Substitutions in an antibody Fv modelled against a sigma-70-like protein

A largely helical surface that mixes arginines and glutamates with small hydrophobic patches poses a twofold chemical problem. A binder must answer charges of both signs while covering the nonpolar side chains that lie between them. The site examined here was of this kind and belonged to a sigma-70-like protein from Micromonosporaceae, whose sequence as given may represent a single domain. All structures and effects on binding described below were computed, and none was measured.

Target sequence: MLTRHAGPSTVGETQRPPMEIMLRSLPAEHREVIVATYFRGRTTREAAQVLGLAPATVNALLYQAMRGLNRMVATYRRPV

Starting Fv: VH: QVQLQESGPGLVAPSQSLSITCTVSGFELDEARLNWVRQPPGKGLEWLGMINILNDKSYNSALKSRLSISKDNSKSQVFLKMNSLHTDDTARYYCARQQMHRLAYWGQGTTVTVSS VL: DIVLTQSPASLSASVGETVTITCRASGNIGDYLAWYQQKQGKSPQLLVYYASKLADGVPSRFSGSGSGTQYSLKINSLQPDDFGSYYCQHSNSTRITFGGGTKLEIK

Predicted starting complex, target first:
């Protein structure tokens, strides 16, 4: 399970798309895994149960989803 | 335990609007896609539309001008509205929870008859 | 849009027989194919997903197979409780399509 530390940005204007836009751009399967784990705070096992998946599949989808998110951040330019 | 239950008007006159409520329990609406499916008497299943965890909607192309799906996460409810009813809109209407590429949980359905 | 064509539209069989229902897709659906059973007067129930995985609680006499555009549901050793209608289904991220259905009548 990927863990995420919550915290404010300490560097001026951080350049990345708003989270909602990034979530909306993911395939539905990736979005649902991110929401069930990161946003709802579920363990891999709990998320697997909610989503009807094996725990290993949840981990694989999380990995793919994170790669997609990182690609969006890497290519994003904040509008002025 | 996942449960879905549809509630509708039963009998509606042609040209009126249909409103059906799906009340869910055992899961969170912001974690699952919800679908509406209908079945006319003696006929097959027809997908009507879906609302996802971000409130985006998708509709059956042939019906989309008459359909509206919405939800209220705080009430655990999903709503179907269909305008300009015809007698061939008579059907059993189901809500179903999607897991990935399958409709894993279904309500009992509610029968709507469109008749003058 | 993907169109699913089921065959046969209906069939009759005796208890103990083996039956096969087919579902043909108008394009490659990547094994994102599910099967549902609907008994008279009841809601549909999931039998098979991802073309070949049995849903929880489904007897092993049910099996799904196929790939690409051709899929089948097989029911071995037919029981009286198996009569009803069967539907195949495909979904992508936003849309769902059902086959026309197959009515299975037990002799």
């Amino acid at each position: 399970m990927l863990t995420r530390h919550a915290g404010p940005s300490t560097v001026g204007e951080t350049q990345r798309p708003p989270m909602e836009i990034m979530l909306r751009s993911l395939p539905a399967e990736h979005r649902e895994v991110i929401v069930a784990t990161y946003f709802r705070g579920r363990t891999t096992r709990e998320a697997a149960q909610v989503l009807g998946l094996a725990p290993a599949t949840v981990n694989a989808l999380l990995y793919q989803a994170m790669r997609g998110l990182n690609r969006m951040v890497a290519t994003y330019r904040r509008p002025v | 335990q996942v449960q879905l239950q549809e509630s509708g008007p039963g009998l509606v006159a042609p040209s009126q609007s249909l409103s059906i409520t799906c009340t869910v329990s055992g899961f969170e609406l912001d974690e699952a896609r919800l679908n509406w499916v209908r079945q006319p008497p003696g006929k097959g299943l027809e997908w009507l539309g879906m609302i996802n965890i971000l409130n985006d909607k998708s509709y059956n192309s042939a019906l989309k001008s008459r359909l509206s799906i919405s939800k209220d996460n705080s009430k655990s409810q999903v709503f179907l509205k269909m305008n300009s009813l015809h007698t061939d809109d008579t059907a059993r209407y189901y809500c179903a929870r999607q897991q990935m590429h399958r409709l894993a949980y279904w309500g009992q359905g509610t029968t709507v008859t469109v008749s003058s | 849009d993907i169109v699913l064509t089921q065959s046969p539209a209906s069939l009759s069989a005796s208890v103990g027989e083996t039956v096969t229902i087919t579902c043909r897709a108008s394009g490659n659906i990547g094994d994102y194919l599910a099967w549902y059973q609907q008994k008279q007067g009841k809601s549909p129930q999931l039998l098979v997903y991802y073309a070949s995985k049995l849903a929880d609680g489904v007897p092993s006499r049910f099996s799904g197979s196929g790939s690409g555009t051709q899929y089948s549901l097989k029911i071995n050793s037919l029981q009286p409780d198996d009569f009803g209608s069967y539907y195949c289904q495909h979904s992508n991220s936003t849309r769902i399509t059902f086959g026309g259905g197959t009515k299975l009548e037990i002799k």

Binder residues are prefixed HC (heavy chain) or LC (light chain), and residues without a prefix belong to the target. Numbering runs sequentially along each chain and follows no antibody scheme. Each mutant was built on, and compared with, the best design available at that point, called the parent.

In the starting model, the heavy chain formed the interface. In CDR-H1, HC Glu28, HC Asp30 and HC Glu31 gathered around Arg40, HC Glu31 also reached Arg42, and HC Arg33 paired with Glu32. CDR-H2 lay along the helical stretches bearing Arg24, Arg31 and Val35, while CDR-H3 contacted Glu29 and the segment from Val50 to Leu53.

The HC Ile53Trp mutant was predicted to bind far more weakly than the starting design. The CDR-H2 isoleucine had rested against Arg31, Glu32 and Val35 on one helix, whereas the tryptophan mutant could not be placed on the target with confidence. A rigid indole was probably too large for the space against that helix, although no reliable structure was available to show a clash. The substitution was discarded.

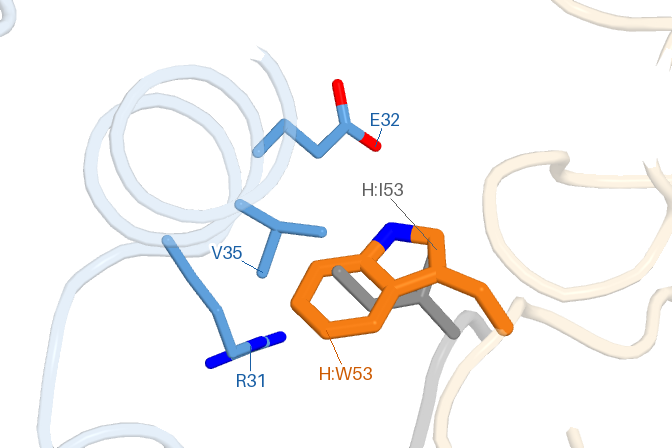
HC Ile53Trp beside Arg31, Glu32 and Val35, with the old side chain in gray, the new one in orange and target residues in blue. Here and below, any dashes link polar atoms that lie close in one sampled model; the text follows the consensus of the predictions, so the two can differ.

HC Asp56Asn also gave a large predicted loss. The aspartate, in CDR-H2, had lain against Arg24 and formed a salt bridge with it, and without it the binding mode became uncertain. Asparagine has nearly the same size and shape but no charge, so the result suggested that the ion pair itself mattered. The starting design remained the parent.

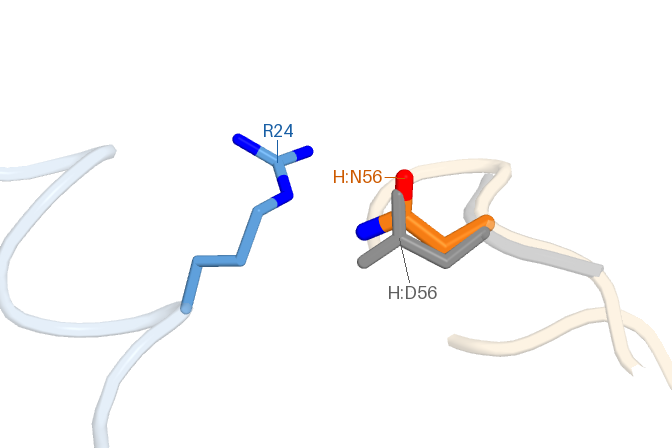
HC Asp56Asn near Arg24, with the mutant superimposed on the parent's pose.

With HC Glu31Asp, the Fv was expected to be a stronger binder. The shorter acid kept the salt bridges to Arg40 and Arg42 and packed against Val50 instead of Arg40. Nearby, HC Glu28 left Arg40, and HC Asp30 exchanged its salt bridge to that arginine for a backbone hydrogen bond. LC Ser93 gained a hydrogen bond to the backbone of Ala28. Aspartate may have delivered the same charge with less flexibility to give up on binding, though the surrounding shifts could also have contributed. This mutant became the parent.

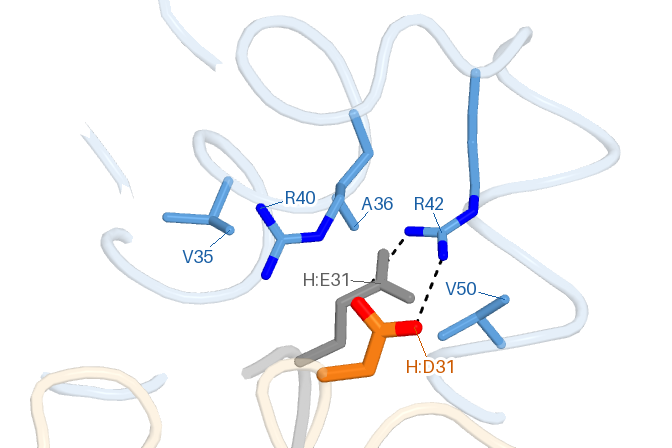
HC Glu31Asp among Val35, Ala36, Arg40, Arg42 and Val50.

The combination HC Glu28Asp + HC Leu34Val + LC Thr94Asp produced a predicted gain. None of these positions, in CDR-H1 and CDR-L3, touched the target consistently before or after substitution. Elsewhere, HC Arg33 acquired a salt bridge to Glu29. HC Gln99 moved from Val50 and Leu51 to pack against Gly52, and HC Met100 traded Leu51 for Leu61. An indirect effect on loop placement or overall charge was plausible, but no single substitution could be credited. All three were carried forward.

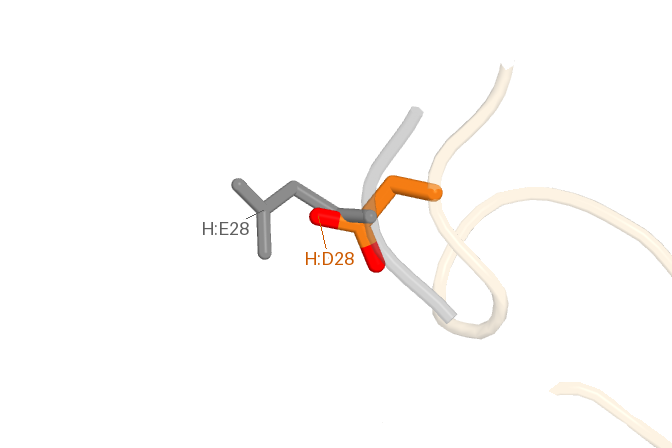
HC Glu28Asp, with no target residue near enough to be drawn.

HC Asp30Glu was predicted to weaken binding. Like the aspartate in this parent, the glutamate packed against Arg40 and formed a salt bridge with it, and it added a backbone hydrogen bond. HC Arg102 also gained a hydrogen bond to the backbone of Gly52. However, packing was lost between HC Arg33 and Ala28, HC Gln99 and Gly52, and HC Met100 and Leu61. These more distant losses may have outweighed the additions, and the parent was kept.

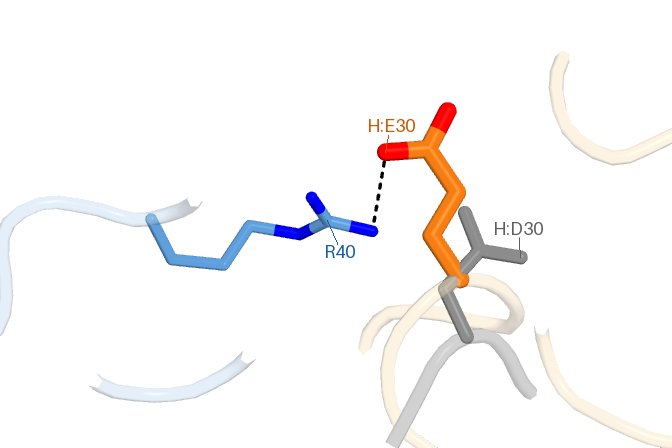
HC Asp30Glu next to Arg40.

The reversion HC Asp31Glu left predicted binding essentially unchanged. The glutamate preserved the salt bridges to Arg40 and Arg42 and leaned on those arginines in place of Val50. HC Gln99 and HC Met100 returned to their earlier contacts around Val50 and Leu51, giving up Gly52 and Leu61. Either acid seemed adequate in this background, which indicated that the advantage of aspartate depended on context. The aspartate was retained.

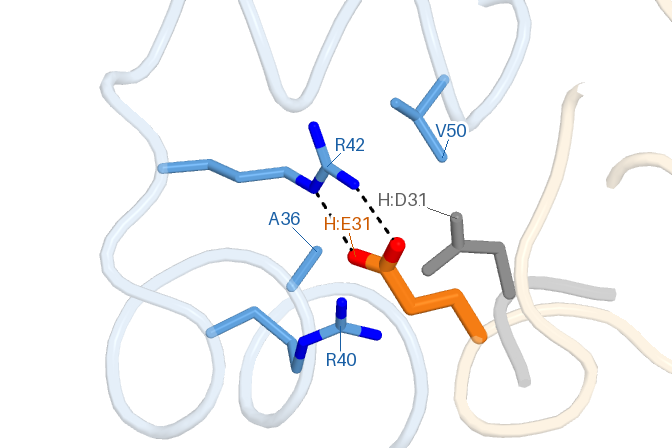
HC Asp31Glu with Ala36, Arg40, Arg42 and Val50.

The mutant HC Ile53Phe + HC Leu54Ser + LC Ser93Ala was expected to be a much weaker binder. In the parent, HC Ile53 covered Arg31, Glu32 and Val35, and HC Leu54 lay against Leu23, Arg24 and Arg31, with a backbone hydrogen bond to Arg24. LC Ser93 touched Ala28 and hydrogen-bonded to its backbone. No dependable complex emerged for the mutant. An aromatic ring at HC position 53 recalled the tryptophan result, but removal of the leucine's nonpolar surface or the serine's hydroxyl could equally have been responsible. None of these substitutions was kept.

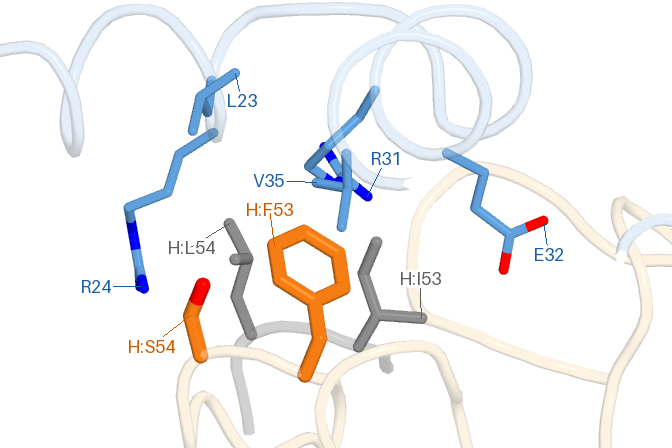
HC Ile53Phe and HC Leu54Ser facing Leu23, Arg24, Arg31, Glu32 and Val35.

A large predicted loss followed HC Asn52Asp + HC Gln99Asp + LC Ser93Pro. HC Asn52 had only grazed Arg31, but HC Gln99 had hydrogen-bonded to the backbone of Leu51 and packed against Gly52, and LC Ser93 had engaged Ala28. The mutant's position on the target was unresolved. Aspartate is shorter than glutamine and cannot donate a side-chain hydrogen bond to a backbone carbonyl, while proline lacks a hydroxyl and constrains its loop. The individual effects could not be separated, and the parent stood.

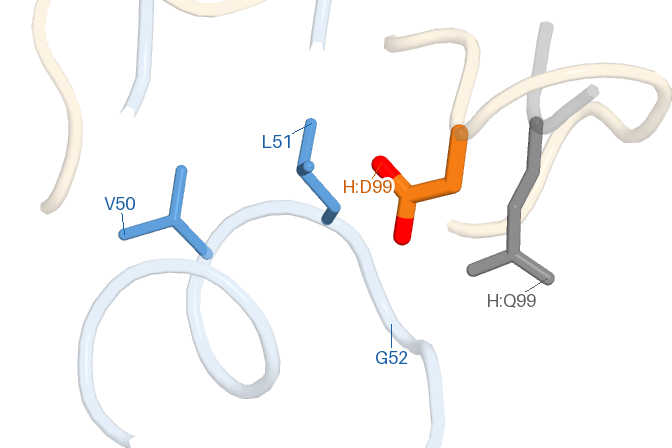
HC Gln99Asp near Val50, Leu51 and Gly52.

The HC Ala32Phe mutant was predicted to bind more tightly. The CDR-H1 alanine had made only marginal contact with Glu32, whereas the phenyl ring reached Leu51 and packed against it. Covering this hydrophobic side chain apparently more than compensated for losing the salt bridge from HC Arg33 to Glu29, the hydrogen bond from HC Arg97 to the Val50 backbone, and the packing of HC Gln99 against Gly52. This mutant became the new parent.

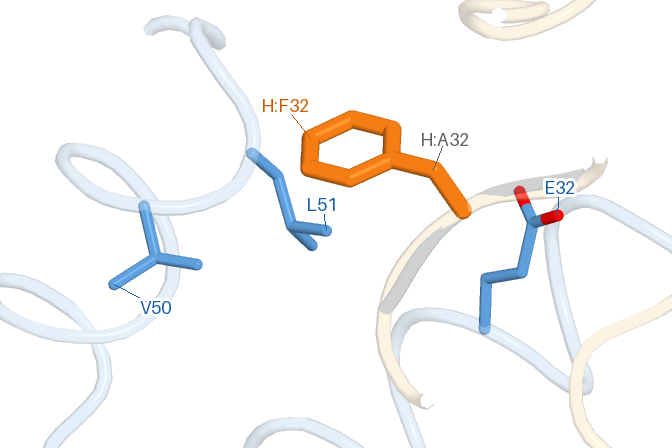
HC Ala32Phe with Glu32, Val50 and Leu51.

Tested again in the phenylalanine-containing parent, HC Asp31Glu was expected to give a weaker binder. The salt bridges to Arg40 and Arg42 persisted, but the longer side chain lay against Val35 and Arg40 instead of Val50. HC Asp28 gained contact with Arg40, and HC Phe32 with Val50, while the backbone hydrogen bonding of HC Gln99 shifted from Gly52 to Val50. HC Arg33 slipped off Ala28, and HC Ile53 off Glu32. The extra methylene may have been harder to accommodate beside the new ring. Aspartate, which had now matched or surpassed glutamate in every background, stayed.

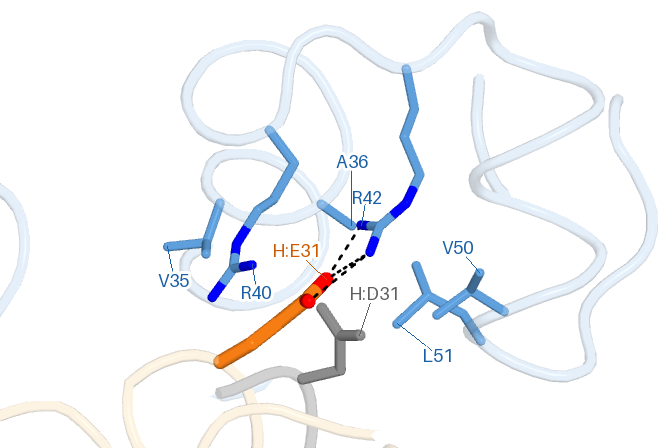
HC Asp31Glu surrounded by Val35, Ala36, Arg40, Arg42, Val50 and Leu51.

HC Ile53Leu resulted in a predicted loss. Leucine still touched Glu32 and Val35 but no longer reached Arg31, and LC Ser93 ceased to pack against Ala28. Because the two side chains are isomers, the difference pointed to shape, with the β-branched isoleucine probably fitting the helix surface better. Isoleucine was kept.

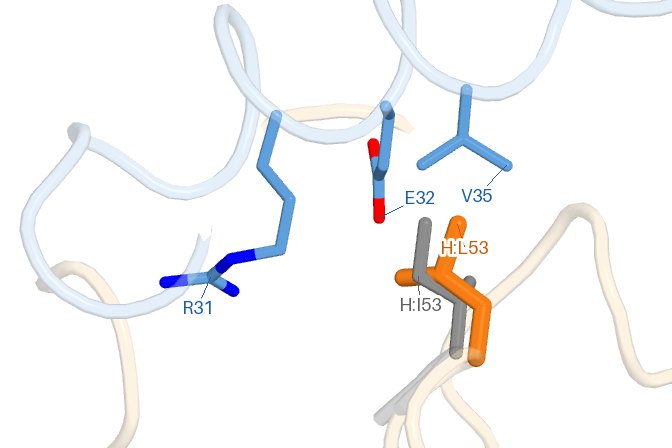
HC Ile53Leu against Arg31, Glu32 and Val35.

A second test of HC Asp30Glu, now alongside HC Phe32, gave no appreciable change in predicted binding. In this parent the aspartate merely brushed Val35 and Arg40, and the longer glutamate formed a salt bridge with Arg40. That arginine was already paired with HC Asp31, so a further acidic partner may have had little to offer. Glutamate had thus helped in neither background and was not adopted.

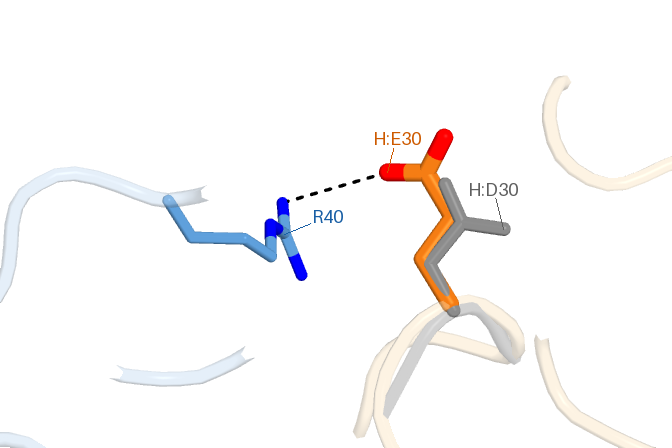
HC Asp30Glu beside Arg40.

The HC Ile53Glu mutant was predicted to bind more weakly. The glutamate maintained contact with Arg31, Glu32 and Val35 and formed a salt bridge with Arg31, but its carboxylate lay close to that of Glu32. HC Arg33 likewise came near the positive charge of Arg31. Although HC Phe32 gained packing with Val50, and HC Asn52 with Arg31, both HC Arg33 and LC Ser93 lost their hold on Ala28. Repulsion and the cost of desolvating an acid beside Val35 probably outweighed the new ion pair. The parent was unchanged.

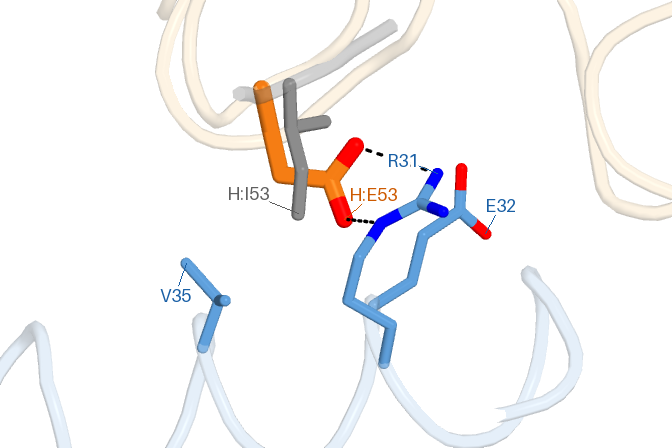
HC Ile53Glu with Arg31, Glu32 and Val35.

LC Tyr32Lys was about neutral for predicted binding. The CDR-L1 tyrosine lay at the edge of the interface, scarcely in reach of Glu29, and the same was true of the lysine. Despite the complementary charges, no salt bridge formed, perhaps because the flexible lysine remained in solvent. The tyrosine was retained.

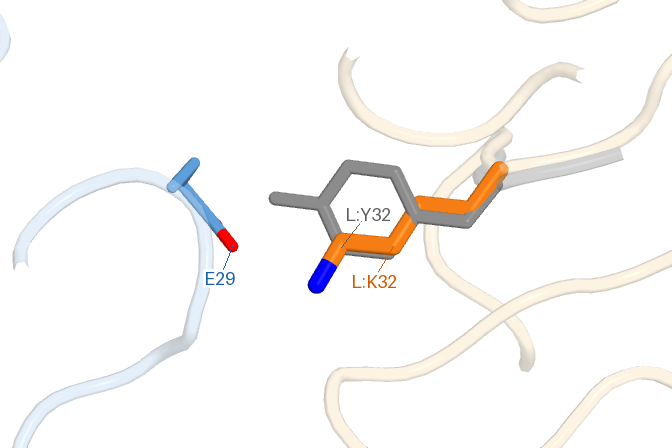
LC Tyr32Lys near Glu29.

With HC Asn52Ser, the Fv was expected to be a weaker binder. Both residues made only glancing contact with Arg31, so the interface contacts did not explain the result. The asparagine may have supported the conformation of CDR-H2, and it was left in place.

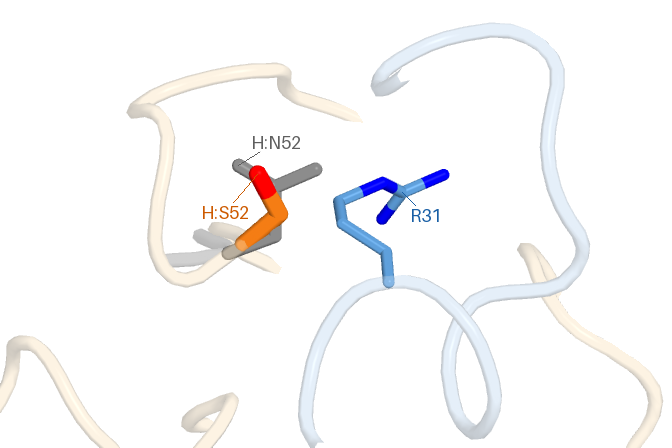
HC Asn52Ser near Arg31.

For HC Asp31Tyr, the predicted loss was large. The aspartate had bridged Arg40 and Arg42 while resting against Val50, and the tyrosine mutant yielded no trustworthy model of the complex. Tyrosine removed the negative charge and added considerable bulk, either of which could have disrupted this part of the interface. The substitution was rejected.

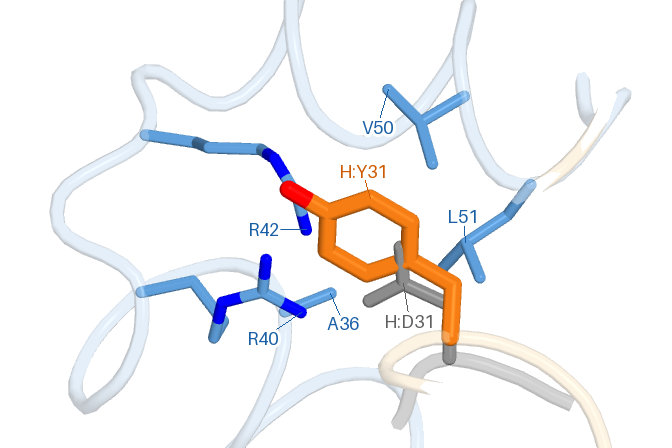
HC Asp31Tyr overlaid on the parent's pose, with Ala36, Arg40, Arg42, Val50 and Leu51.

The best design overall was therefore HC Glu28Asp + HC Glu31Asp + HC Ala32Phe + HC Leu34Val + LC Thr94Asp. It was predicted to bind far more tightly than the starting Fv, and its interface was modelled with confidence. In this model HC Asp28 also formed a salt bridge with Arg40, a contact not seen consistently when it was introduced.

Final Fv: VH: QVQLQESGPGLVAPSQSLSITCTVSGFDLDDFRVNWVRQPPGKGLEWLGMINILNDKSYNSALKSRLSISKDNSKSQVFLKMNSLHTDDTARYYCARQQMHRLAYWGQGTTVTVSS VL: DIVLTQSPASLSASVGETVTITCRASGNIGDYLAWYQQKQGKSPQLLVYYASKLADGVPSRFSGSGSGTQYSLKINSLQPDDFGSYYCQHSNSDRITFGGGTKLEIK

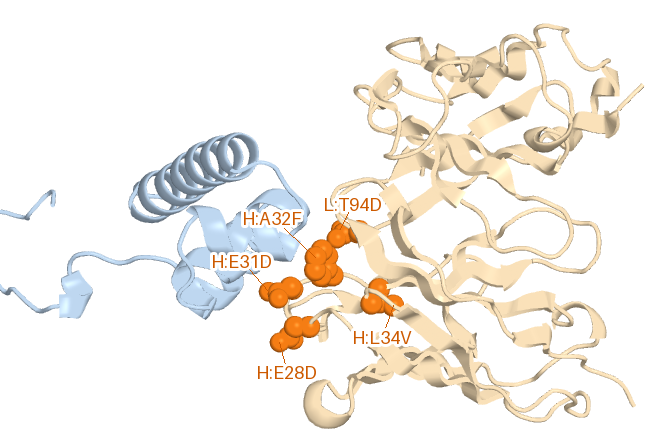
The whole final complex, with the target in pale blue, the binder in pale orange and side chains that differ from the start as orange spheres.

Taken together, the predictions favored acids at the target's arginines and closely fitted nonpolar groups on its hydrophobic patches. The preferred acids were aspartate at HC position 56, facing Arg24, and at HC position 31, between Arg40 and Arg42, where glutamate was at best equivalent. Phenylalanine at HC position 32 suited Leu51, and isoleucine at HC position 53 suited the surface of Arg31, Glu32 and Val35 better than any alternative tried. Asparagine was preferred to serine at HC position 52. HC Arg33, HC Leu54, HC Gln99, HC Met100, HC His101 and LC Ser93 completed the modelled interface, although none was tested alone. The predictions argued against neutralizing HC Asp56, placing large aromatic residues at HC positions 31 or 53, and putting an acid next to the target's Glu32. A longer acid at HC position 30 or a lysine at LC position 32 offered no predicted benefit.